Side-chain replacements in an antibody Fv against a bacterial Post-SET domain-containing protein

The target was a Post-SET domain-containing protein from an Actinomycetes bacterium.

Target sequence: MTGRDEKPKPAERDLLSEVNAHVHAAARRFQGVEPEPDHWEFTCECGAPDCREAVSLTLAEYEAQRAAGQPVVAPGHRRHA

Starting Fv, with VH and VL each numbered sequentially: VH: EVQLVESGGGLVQPGGSLRLSCAASGFPIEVYLIHWVRQAPGKGLEWVARIDTFFGDTRYADSVKGRFTISADTSKNTAYLQMNSLRAEDTAVYYCSRSALLGGGIFRVWGQGTLVTVSS VL: DIQMTQSPSSLSASVGDRVTITCRASQDISKFLAWYQQKPGKAPKLLIYSASKLQSGVPSRFSGSRSGTDFTLTISSLQPEDFATYYCQQSYSDPLTFGQGTKVEIK

The predicted pose of the binder on its target:
Amino acid sequence: MTGRDEKPKPAERDLLSEVNAHVHAAARRFQGVEPEPDHWEFTCECGAPDCREAVSLTLAEYEAQRAAGQPVVAPGHRRHA
Amino acid sequence: EVQLVESGGGLVQPGGSLRLSCAASGFPIEVYLIHWVRQAPGKGLEWVARIDTFFGDTRYADSVKGRFTISADTSKNTAYLQMNSLRAEDTAVYYCSRSALLGGGIFRVWGQGTLVTVSS
Amino acid sequence: DIQMTQSPSSLSASVGDRVTITCRASQDISKFLAWYQQKPGKAPKLLIYSASKLQSGVPSRFSGSRSGTDFTLTISSLQPEDFATYYCQQSYSDPLTFGQGTKVEIK
């Protein structure tokens, strides 16, 4: 269990949201102002201890979730209060 | 359009050095983990190393620790494996692969592989 | 390190047969197991992840299941294109480790 013991667990939702912001920023730099959307893999922000799900979204879909204050979650997942 | 292309394999004598490249296209490498996985002729798969350029983290299998160094140049969208003090048992096809930045370890995209032969 | 013990090492089967391949982890790895198919001269291809989730584009005749530390890959009706070597791999913790492989030969 060396890998599990070495890496501190991400601070729940804050780290997950920060990783997704990084994915978005890097994807925007790579894609630029591309008119046709490509899908990018974001991490599920549900916070469940064993969730490692990816969520496929366009940059526009991700931006809409952020603008609405909604977490990025895999189908059937939800963020608990 | 998502691709990984390995290069730099070849024949080298024991104790020698070789540097492999893994050129990525269709995605920026800083949003994935990049791994090297090798396969000796007629044998199974062995994970070798990974790099996370966002967190600045690297990991190695015990069999290569201290001899191999994984690195990346995000401006060239390329990862590297520097292999020093090569041994006959390092003879393998070397694949690069990517996995998700968090919860990594599932190899969804693979390169074609590059052959490294360590022989006198 | 987590050892993955795969069985059988090889098998022969006819088109249409149901084939099962098993993989045992040396410790609990939760559901974090993947299955790959590799054909000669080619890179591995992901079939199943998280023990039972089918990768996009993989035929539905492939399935995976888990019972504790025992994992099974099933091909419900073997096809000629399924001649390959199959590997399990734990994605739970570093170092990532693979089973030794199962060679499936078509009669």

All structures and outcomes below were computed, and none was measured in an experiment.

1. VH F54→S replaced a CDR-H2 phenylalanine that rested against H22 on the target's helix. The variant was predicted to bind less avidly than the starting design and was dropped. Serine still touched target H22, but its short, polar side chain probably made a poor substitute for a broad aromatic face.

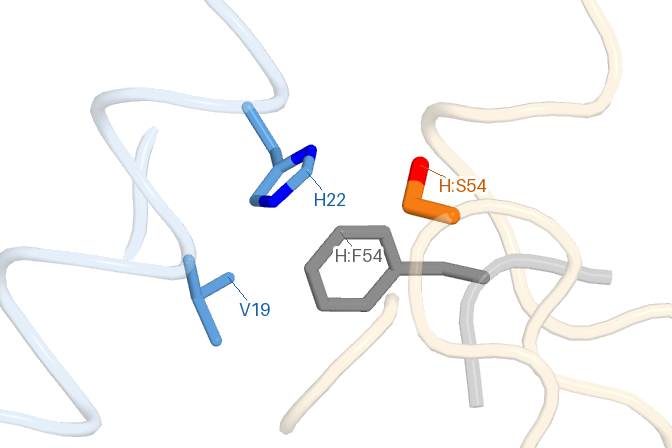
VH F54→S near target V19 and H22, with the old side chain in gray, the new one in orange and target residues in blue. Dashes in these pictures mark polar contacts in a single prediction; only those that persist from model to model count as bonds in the text.

2. VH L33→S changed a CDR-H1 leucine that had no steady contact with the target. It made essentially no difference to predicted binding, so the starting design stayed. Serine made no steady contact either, which suggested that this side chain contributed little to the interface.

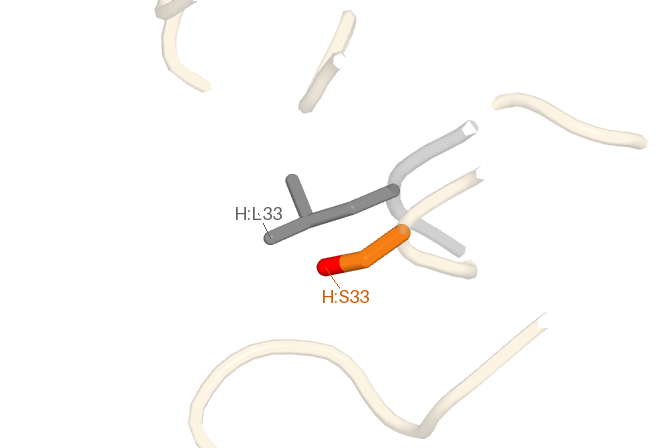
VH L33→S, with no target residue close enough to be drawn.

3. VH L102→M altered a CDR-H3 leucine that packed against target V19. The computed result was a gain in binding, and this variant became the best design so far. The pose shifted, and methionine kept its contact with target V19 while also reaching L16 on the helix and T43 on a strand. Methionine is hydrophobic like leucine but longer and unbranched, which probably let it fit between these parts of the target.

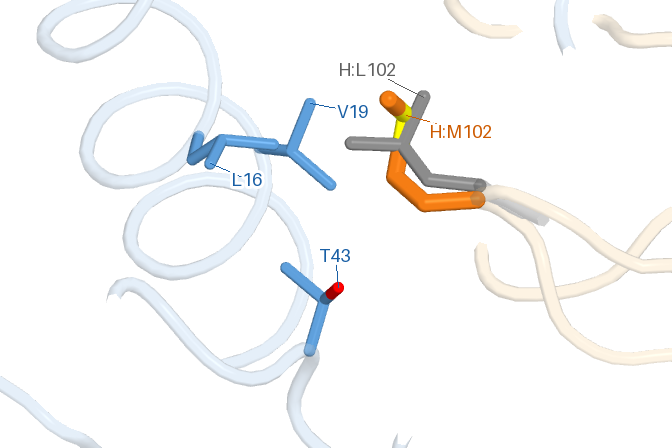
VH L102→M with target L16, V19 and T43.

4. VH L33→S was tried again, now alongside VH M102, in a design where the leucine grazed target R4. Predicted binding was about the same as for the best design so far, and leucine stayed. The pose moved and serine had no steady contact, so the brush with target R4 appeared to be worth little.

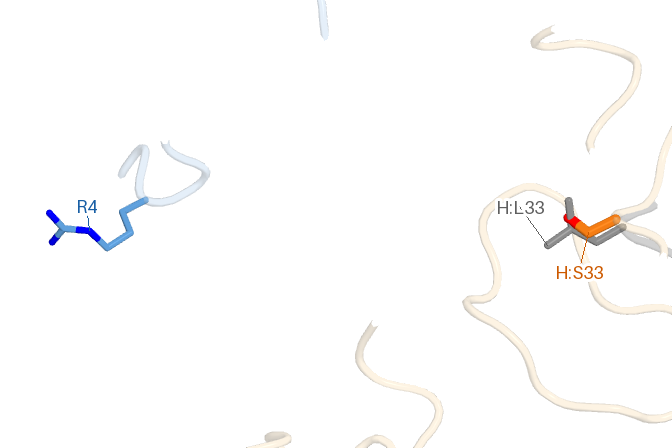
VH L33→S near target R4.

5. VL Y92→W enlarged a CDR-L3 residue that had a backbone hydrogen bond to R52, in a target loop. The variant was expected to bind less well than the best design so far and was set aside. Tryptophan only skimmed target M1 and R52, and the hydrogen bond was gone. In this setting, the larger ring may have kept the backbone from settling against the loop.

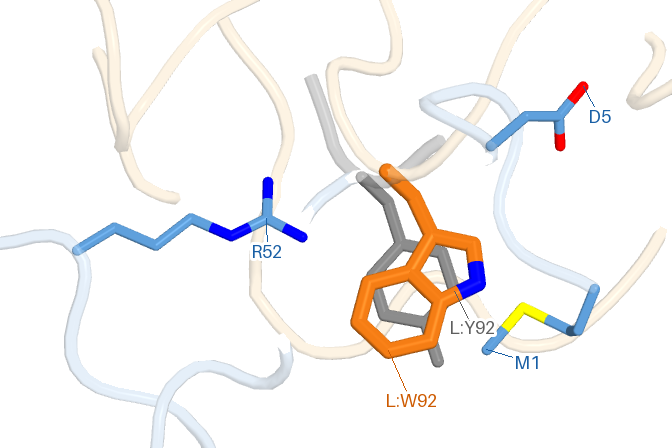
VL Y92→W with target M1, D5 and R52.

6. VH P28→Y replaced a CDR-H1 proline nestled against target A26, F30 and W40. Predicted binding became far weaker, and proline was retained. The variant had no reliably modelled pose, so its contacts could not be read. Proline's compact ring can sit closely against aromatic side chains, and it also restricts the backbone; tyrosine may have sacrificed either advantage.

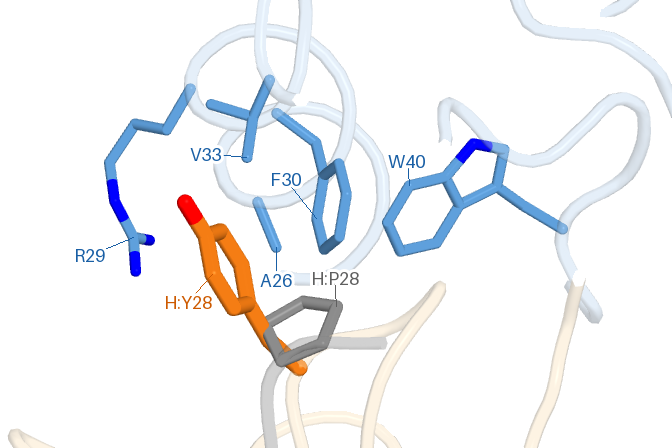
VH P28→Y with target A26, R29, F30, V33 and W40.

7. VH G26→Q/L33→N and VL F32→W/Y92→G came together. VH G26 and L33 had grazed target F30 and R4, respectively. VL F32, in CDR-L1, had packed on target D50 and R52, and VL Y92 had its backbone hydrogen bond to R52. The computed effect was a loss, and the set was discarded. In a shifted pose, VL W32 hydrogen-bonded to the backbone of target D50 and packed along C51, R52 and E53. VH V31 and Y32 picked up target W40 and E41, and VH G104 bonded backbone to backbone with R52. However, VH Q26 still only grazed target F30, and VH N33 and VL G92 had no steady contacts. Losing the VL 92 hydrogen bond may have outweighed the additions, though no single replacement could be blamed.

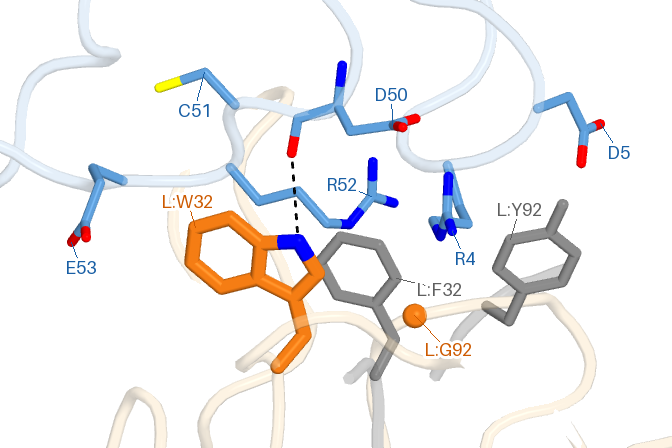
VL F32→W/Y92→G with target R4, D5, D50, C51, R52 and E53.

8. VH G26→E/Y32→I/D52→L/L101→F touched all three VH CDRs. VH G26 and Y32 had lightly contacted target F30 and E41, VH D52 had a salt bridge with target R4, and VH L101 lay against target V19. This variant was predicted to be a looser binder than the best design so far and went no further. VH F101 covered target V19 and V23, and VH E26 still grazed F30, but VH I32 and L52 made no steady contacts. The pose also shifted, costing VH E30 its backbone hydrogen bond to target H22 and its salt bridge with R29. The extra hydrophobic packing apparently did not repay the lost polar interactions.

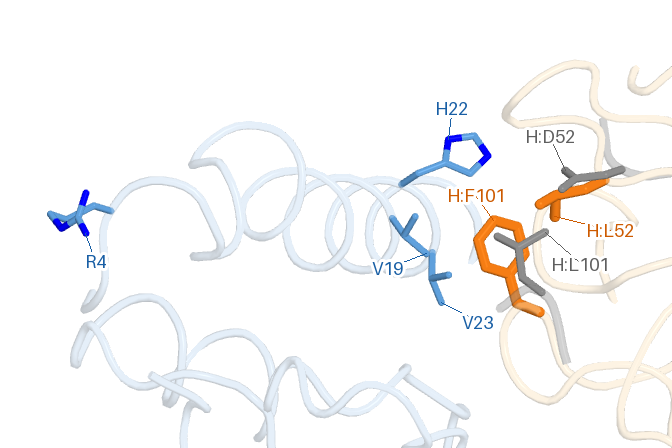
VH D52→L/L101→F with target R4, V19, H22 and V23.

9. VH Y32→H changed a CDR-H1 tyrosine that just reached target E41. The variant was expected to bind much as the best design so far did, and tyrosine stayed. The smaller histidine had no steady contact, but in this pose there had probably been little to lose.

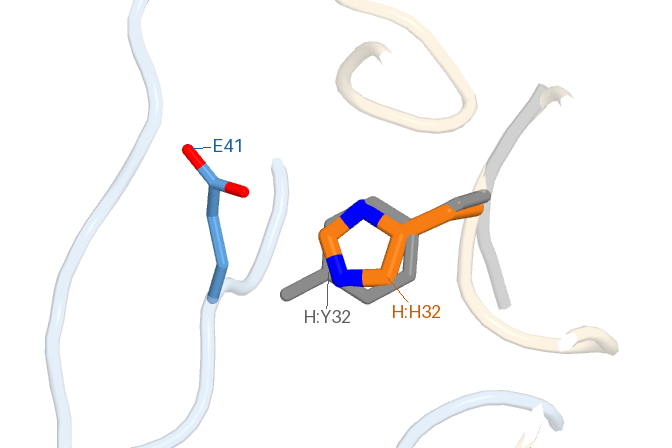
VH Y32→H near target E41.

10. VH F55→W enlarged a CDR-H2 ring that packed on target L15 and V19. It left predicted binding about the same and was not adopted. Tryptophan kept target V19 but traded L15 for R4, seemingly an even exchange.

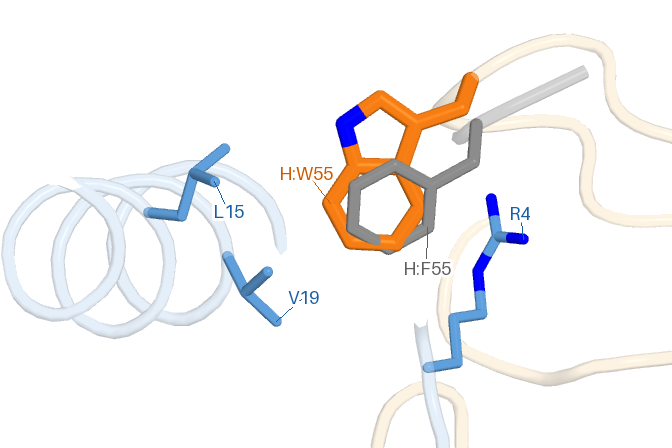
VH F55→W with target R4, L15 and V19.

11. VH F55→M/A100→I/G104→S was combined with VL Y92→W. VH F55 had packed on target L15 and V19, the CDR-H3 residues A100 and G104 had no steady contacts, and VL Y92 had its backbone hydrogen bond to target R52. The computed outcome was a gain, and all four replacements entered the best design so far. In the shifted pose, VH M55 kept target L15, and VH I100 reached the strand residues E41 and A54. VH S104 packed on target R52 and bonded with it backbone to backbone, while VL W92 packed on D50 and R52 and preserved the hydrogen bond. Elsewhere, VH Y32 gained a hydrogen bond to target E41, and VL K31 a salt bridge with E53. VH M102 traded target T43 for L15, and VL S91 lost its backbone bond to R52. Broader coverage of the strands and loop may explain the gain, but the credit belonged to the set. The tryptophan that had fared poorly alone in variant 5 sat differently in this company.

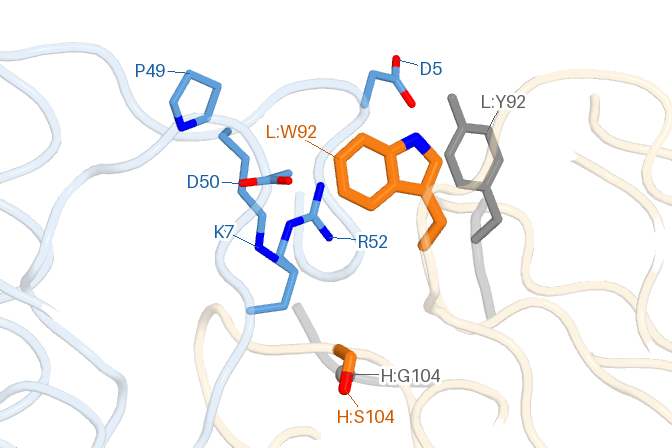
VH G104→S and VL Y92→W with target D5, K7, P49, D50 and R52.

12. VH G26→Y/E30→R/G103→Y was combined with VL W92→Y. VH G26 had brushed target F30 and P37, and VH G103 had brushed T2 and R52. VH E30 had contacted target H22 and A26 and formed a salt bridge with R29, while VL W92 had engaged D50 and R52. Predicted binding was far looser than for the best design so far, and none of these was kept. VH Y26 reached target E34 and P35, and VH Y103 reached L16, T43 and R52. VH R30 held on to target H22 and A26 but lost the salt bridge, placing a positive charge near R29. VL Y92 kept only the backbone bond. VH F54, M55 and M102 lost target E18, L15 and L16, respectively, although VH R98 gained a salt bridge with E41 and VL S91 regained its bond to R52. Charge reversal and crowding by VH Y103 were both plausible causes, but neither was tested alone.

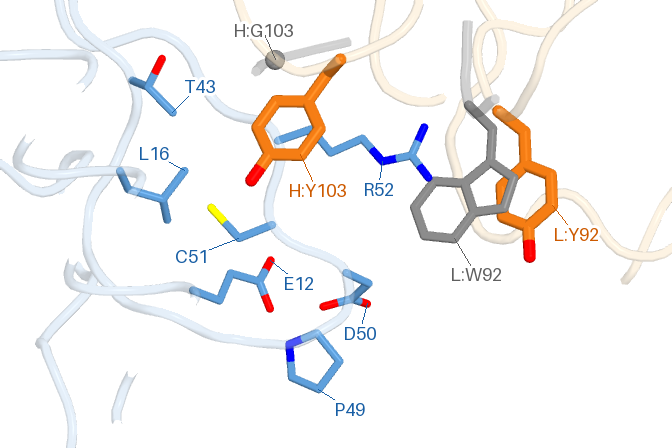
VH G103→Y and VL W92→Y with target E12, L16, T43, P49, D50, C51 and R52.

13. VH F54→Q replaced a ring that by now lay across target E18, V19 and H22. The variant was predicted to bind far less avidly than the best design so far and was dropped. Glutamine only grazed target H22, and as the pose shifted, VH E30 lost its hold on H22 and A26. New contacts from VH R98 to target E41 and VH M102 to T43 did not compensate. Together with variant 1, this suggested that the ring helped seat the Fv on the helix.

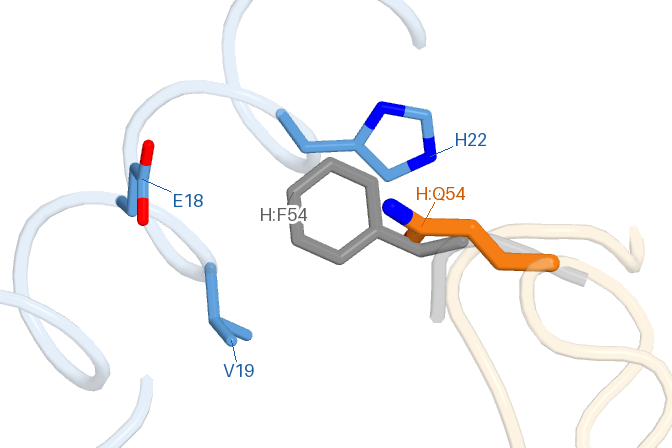
VH F54→Q with target E18, V19 and H22.

14. VH D52→Y changed a CDR-H2 aspartate that no longer had a steady target contact. It made predicted binding weaker, so aspartate stayed. Tyrosine just reached target V19 and VH M102 gained T43, but VH F54 lost V19, VL F32 lost D50, and VL K53 lost its salt bridge with E53. The bulky ring may have disturbed its neighbors while adding little of its own.

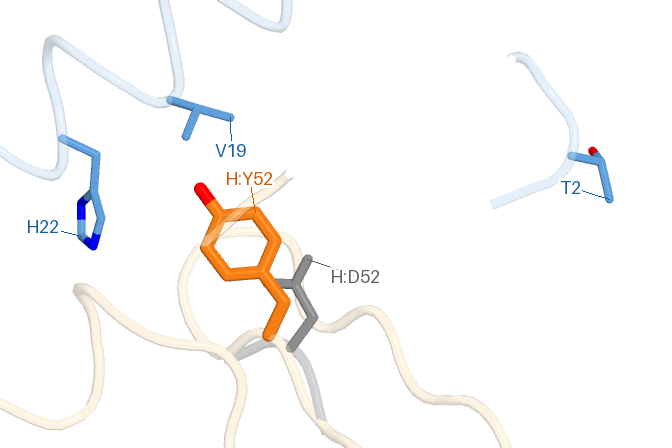
VH D52→Y with target T2, V19 and H22.

15. VH F54→Y added a hydroxyl to the ring lying on target E18, V19 and H22. The computed effect on binding was negligible, and phenylalanine was retained. Tyrosine packed on target V19 and H22, though no longer on E18. Set beside the serine and glutamine variants, this pointed to the aromatic ring as the important feature.

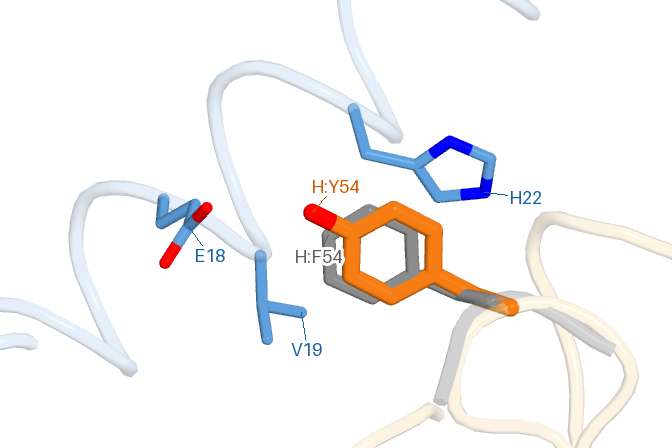
VH F54→Y with target E18, V19 and H22.

16. VH P28→M replaced the proline, which at this stage packed on target F30 and W40. The variant was expected to bind far more loosely than the best design so far and was discarded. Methionine touched target A26 and F30 but missed W40. With tyrosine also faring badly here, hydrophobic character alone seemed insufficient, and proline's shape or rigidity probably mattered.

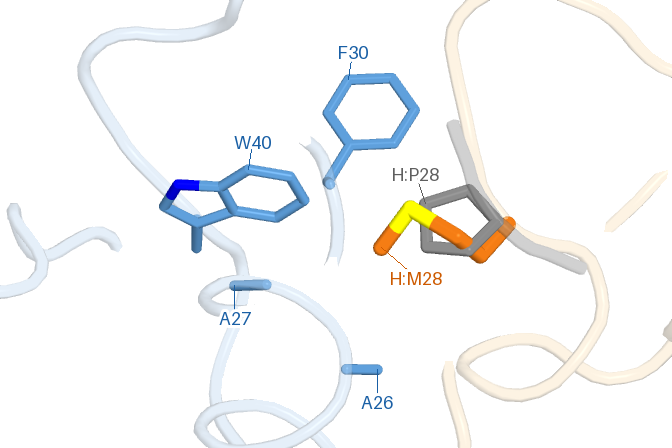
VH P28→M with target A26, A27, F30 and W40.

17. VL F32→Y added a hydroxyl to the ring that packed on target D50 and R52. The variant was predicted to bind more avidly and became the best design so far. Tyrosine packed on target R52 and E53 and hydrogen-bonded to E53 and to the backbone of R52, while VH S104 gave up its packing on R52. An aromatic side chain with a polar tip probably suited this charged loop because it could both pack and form hydrogen bonds.

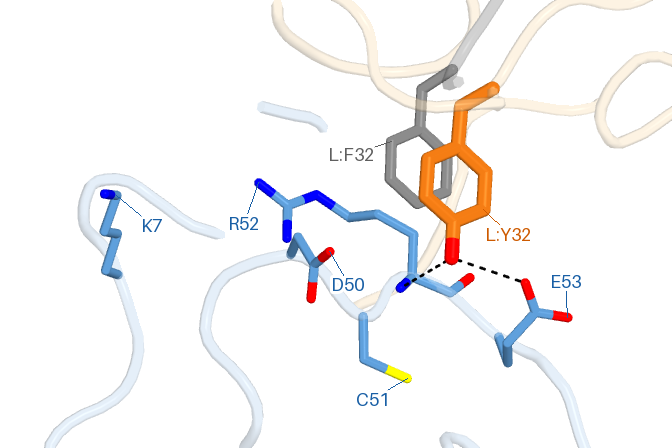
VL F32→Y with target K7, D50, C51, R52 and E53.

18. VL D94→R reversed the charge of a CDR-L3 residue with no steady target contact. It made no clear difference to predicted binding and was not carried forward. The pose shifted and VH V31 gained contact with target W40, but the arginine itself only grazed target E6. It was probably too peripheral for its charge to count.

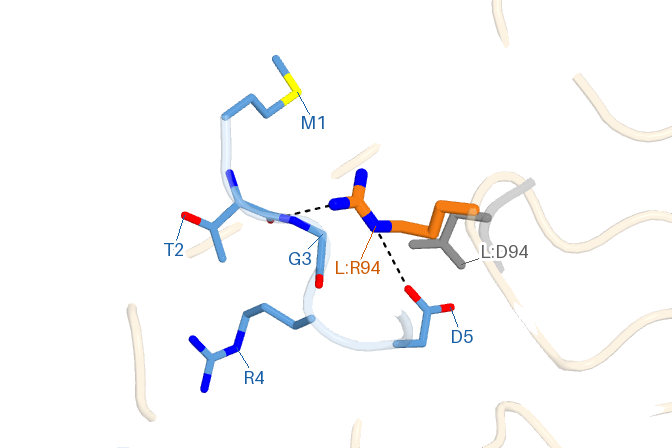
VL D94→R near target M1, T2, G3, R4 and D5.

The best design overall was variant 17, which carried VH F55→M/A100→I/L102→M/G104→S and VL F32→Y/Y92→W. Its interface was modelled with confidence, and it was predicted to bind far better than the starting Fv.

Final sequence: VH: EVQLVESGGGLVQPGGSLRLSCAASGFPIEVYLIHWVRQAPGKGLEWVARIDTFMGDTRYADSVKGRFTISADTSKNTAYLQMNSLRAEDTAVYYCSRSILMGSGIFRVWGQGTLVTVSS VL: DIQMTQSPSSLSASVGDRVTITCRASQDISKYLAWYQQKPGKAPKLLIYSASKLQSGVPSRFSGSRSGTDFTLTISSLQPEDFATYYCQQSWSDPLTFGQGTKVEIK

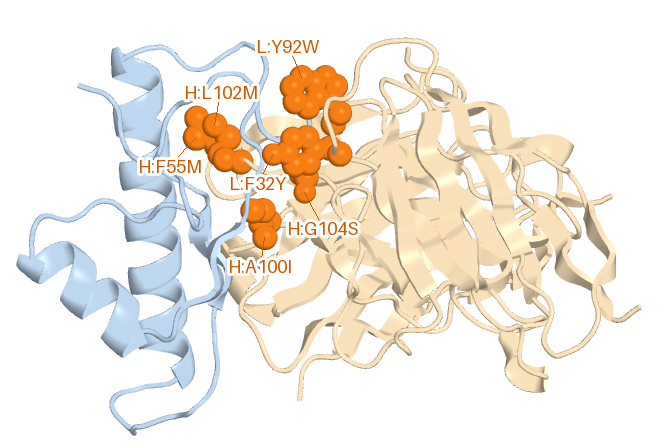
The whole final complex, with the target in pale blue, the Fv in pale orange and the side chains that differ from the start as orange spheres.

Along the target's helix, the predictions favored mostly hydrophobic packing: proline at VH 28 against target F30 and W40, phenylalanine or tyrosine at VH 54 against V19 and H22, and a flexible methionine at VH 102 spanning L15, L16, V19 and the strand residue T43. VH V31, M55 and L101 completed this surface, and the acidic VH E30 paired with target R29. On the strands, VH I100 packed on target E41 and A54, while VH Y32 and R108 gave E41 polar partners.

At the target's D50–E53 loop, the predictions favored aromatic packing combined with polar bonds. Tyrosine at VL 32 engaged target R52 and E53, VL W92 and VH S104 made backbone hydrogen bonds with R52, and the lysines at VL 31 and 53 formed salt bridges with E53. VH M55, I100 and S104 and VL W92 improved the prediction only as a group, and the replacements tried alone at VH 33 and VL 94 mattered little.

The predictions argued against replacing VH P28, swapping the ring at VH 54 for a polar, nonaromatic side chain, adding bulk at VH 52, or introducing VL W92 on its own. Combinations that broke the salt bridge between VH E30 and target R29 also fared poorly, even when they added contacts elsewhere.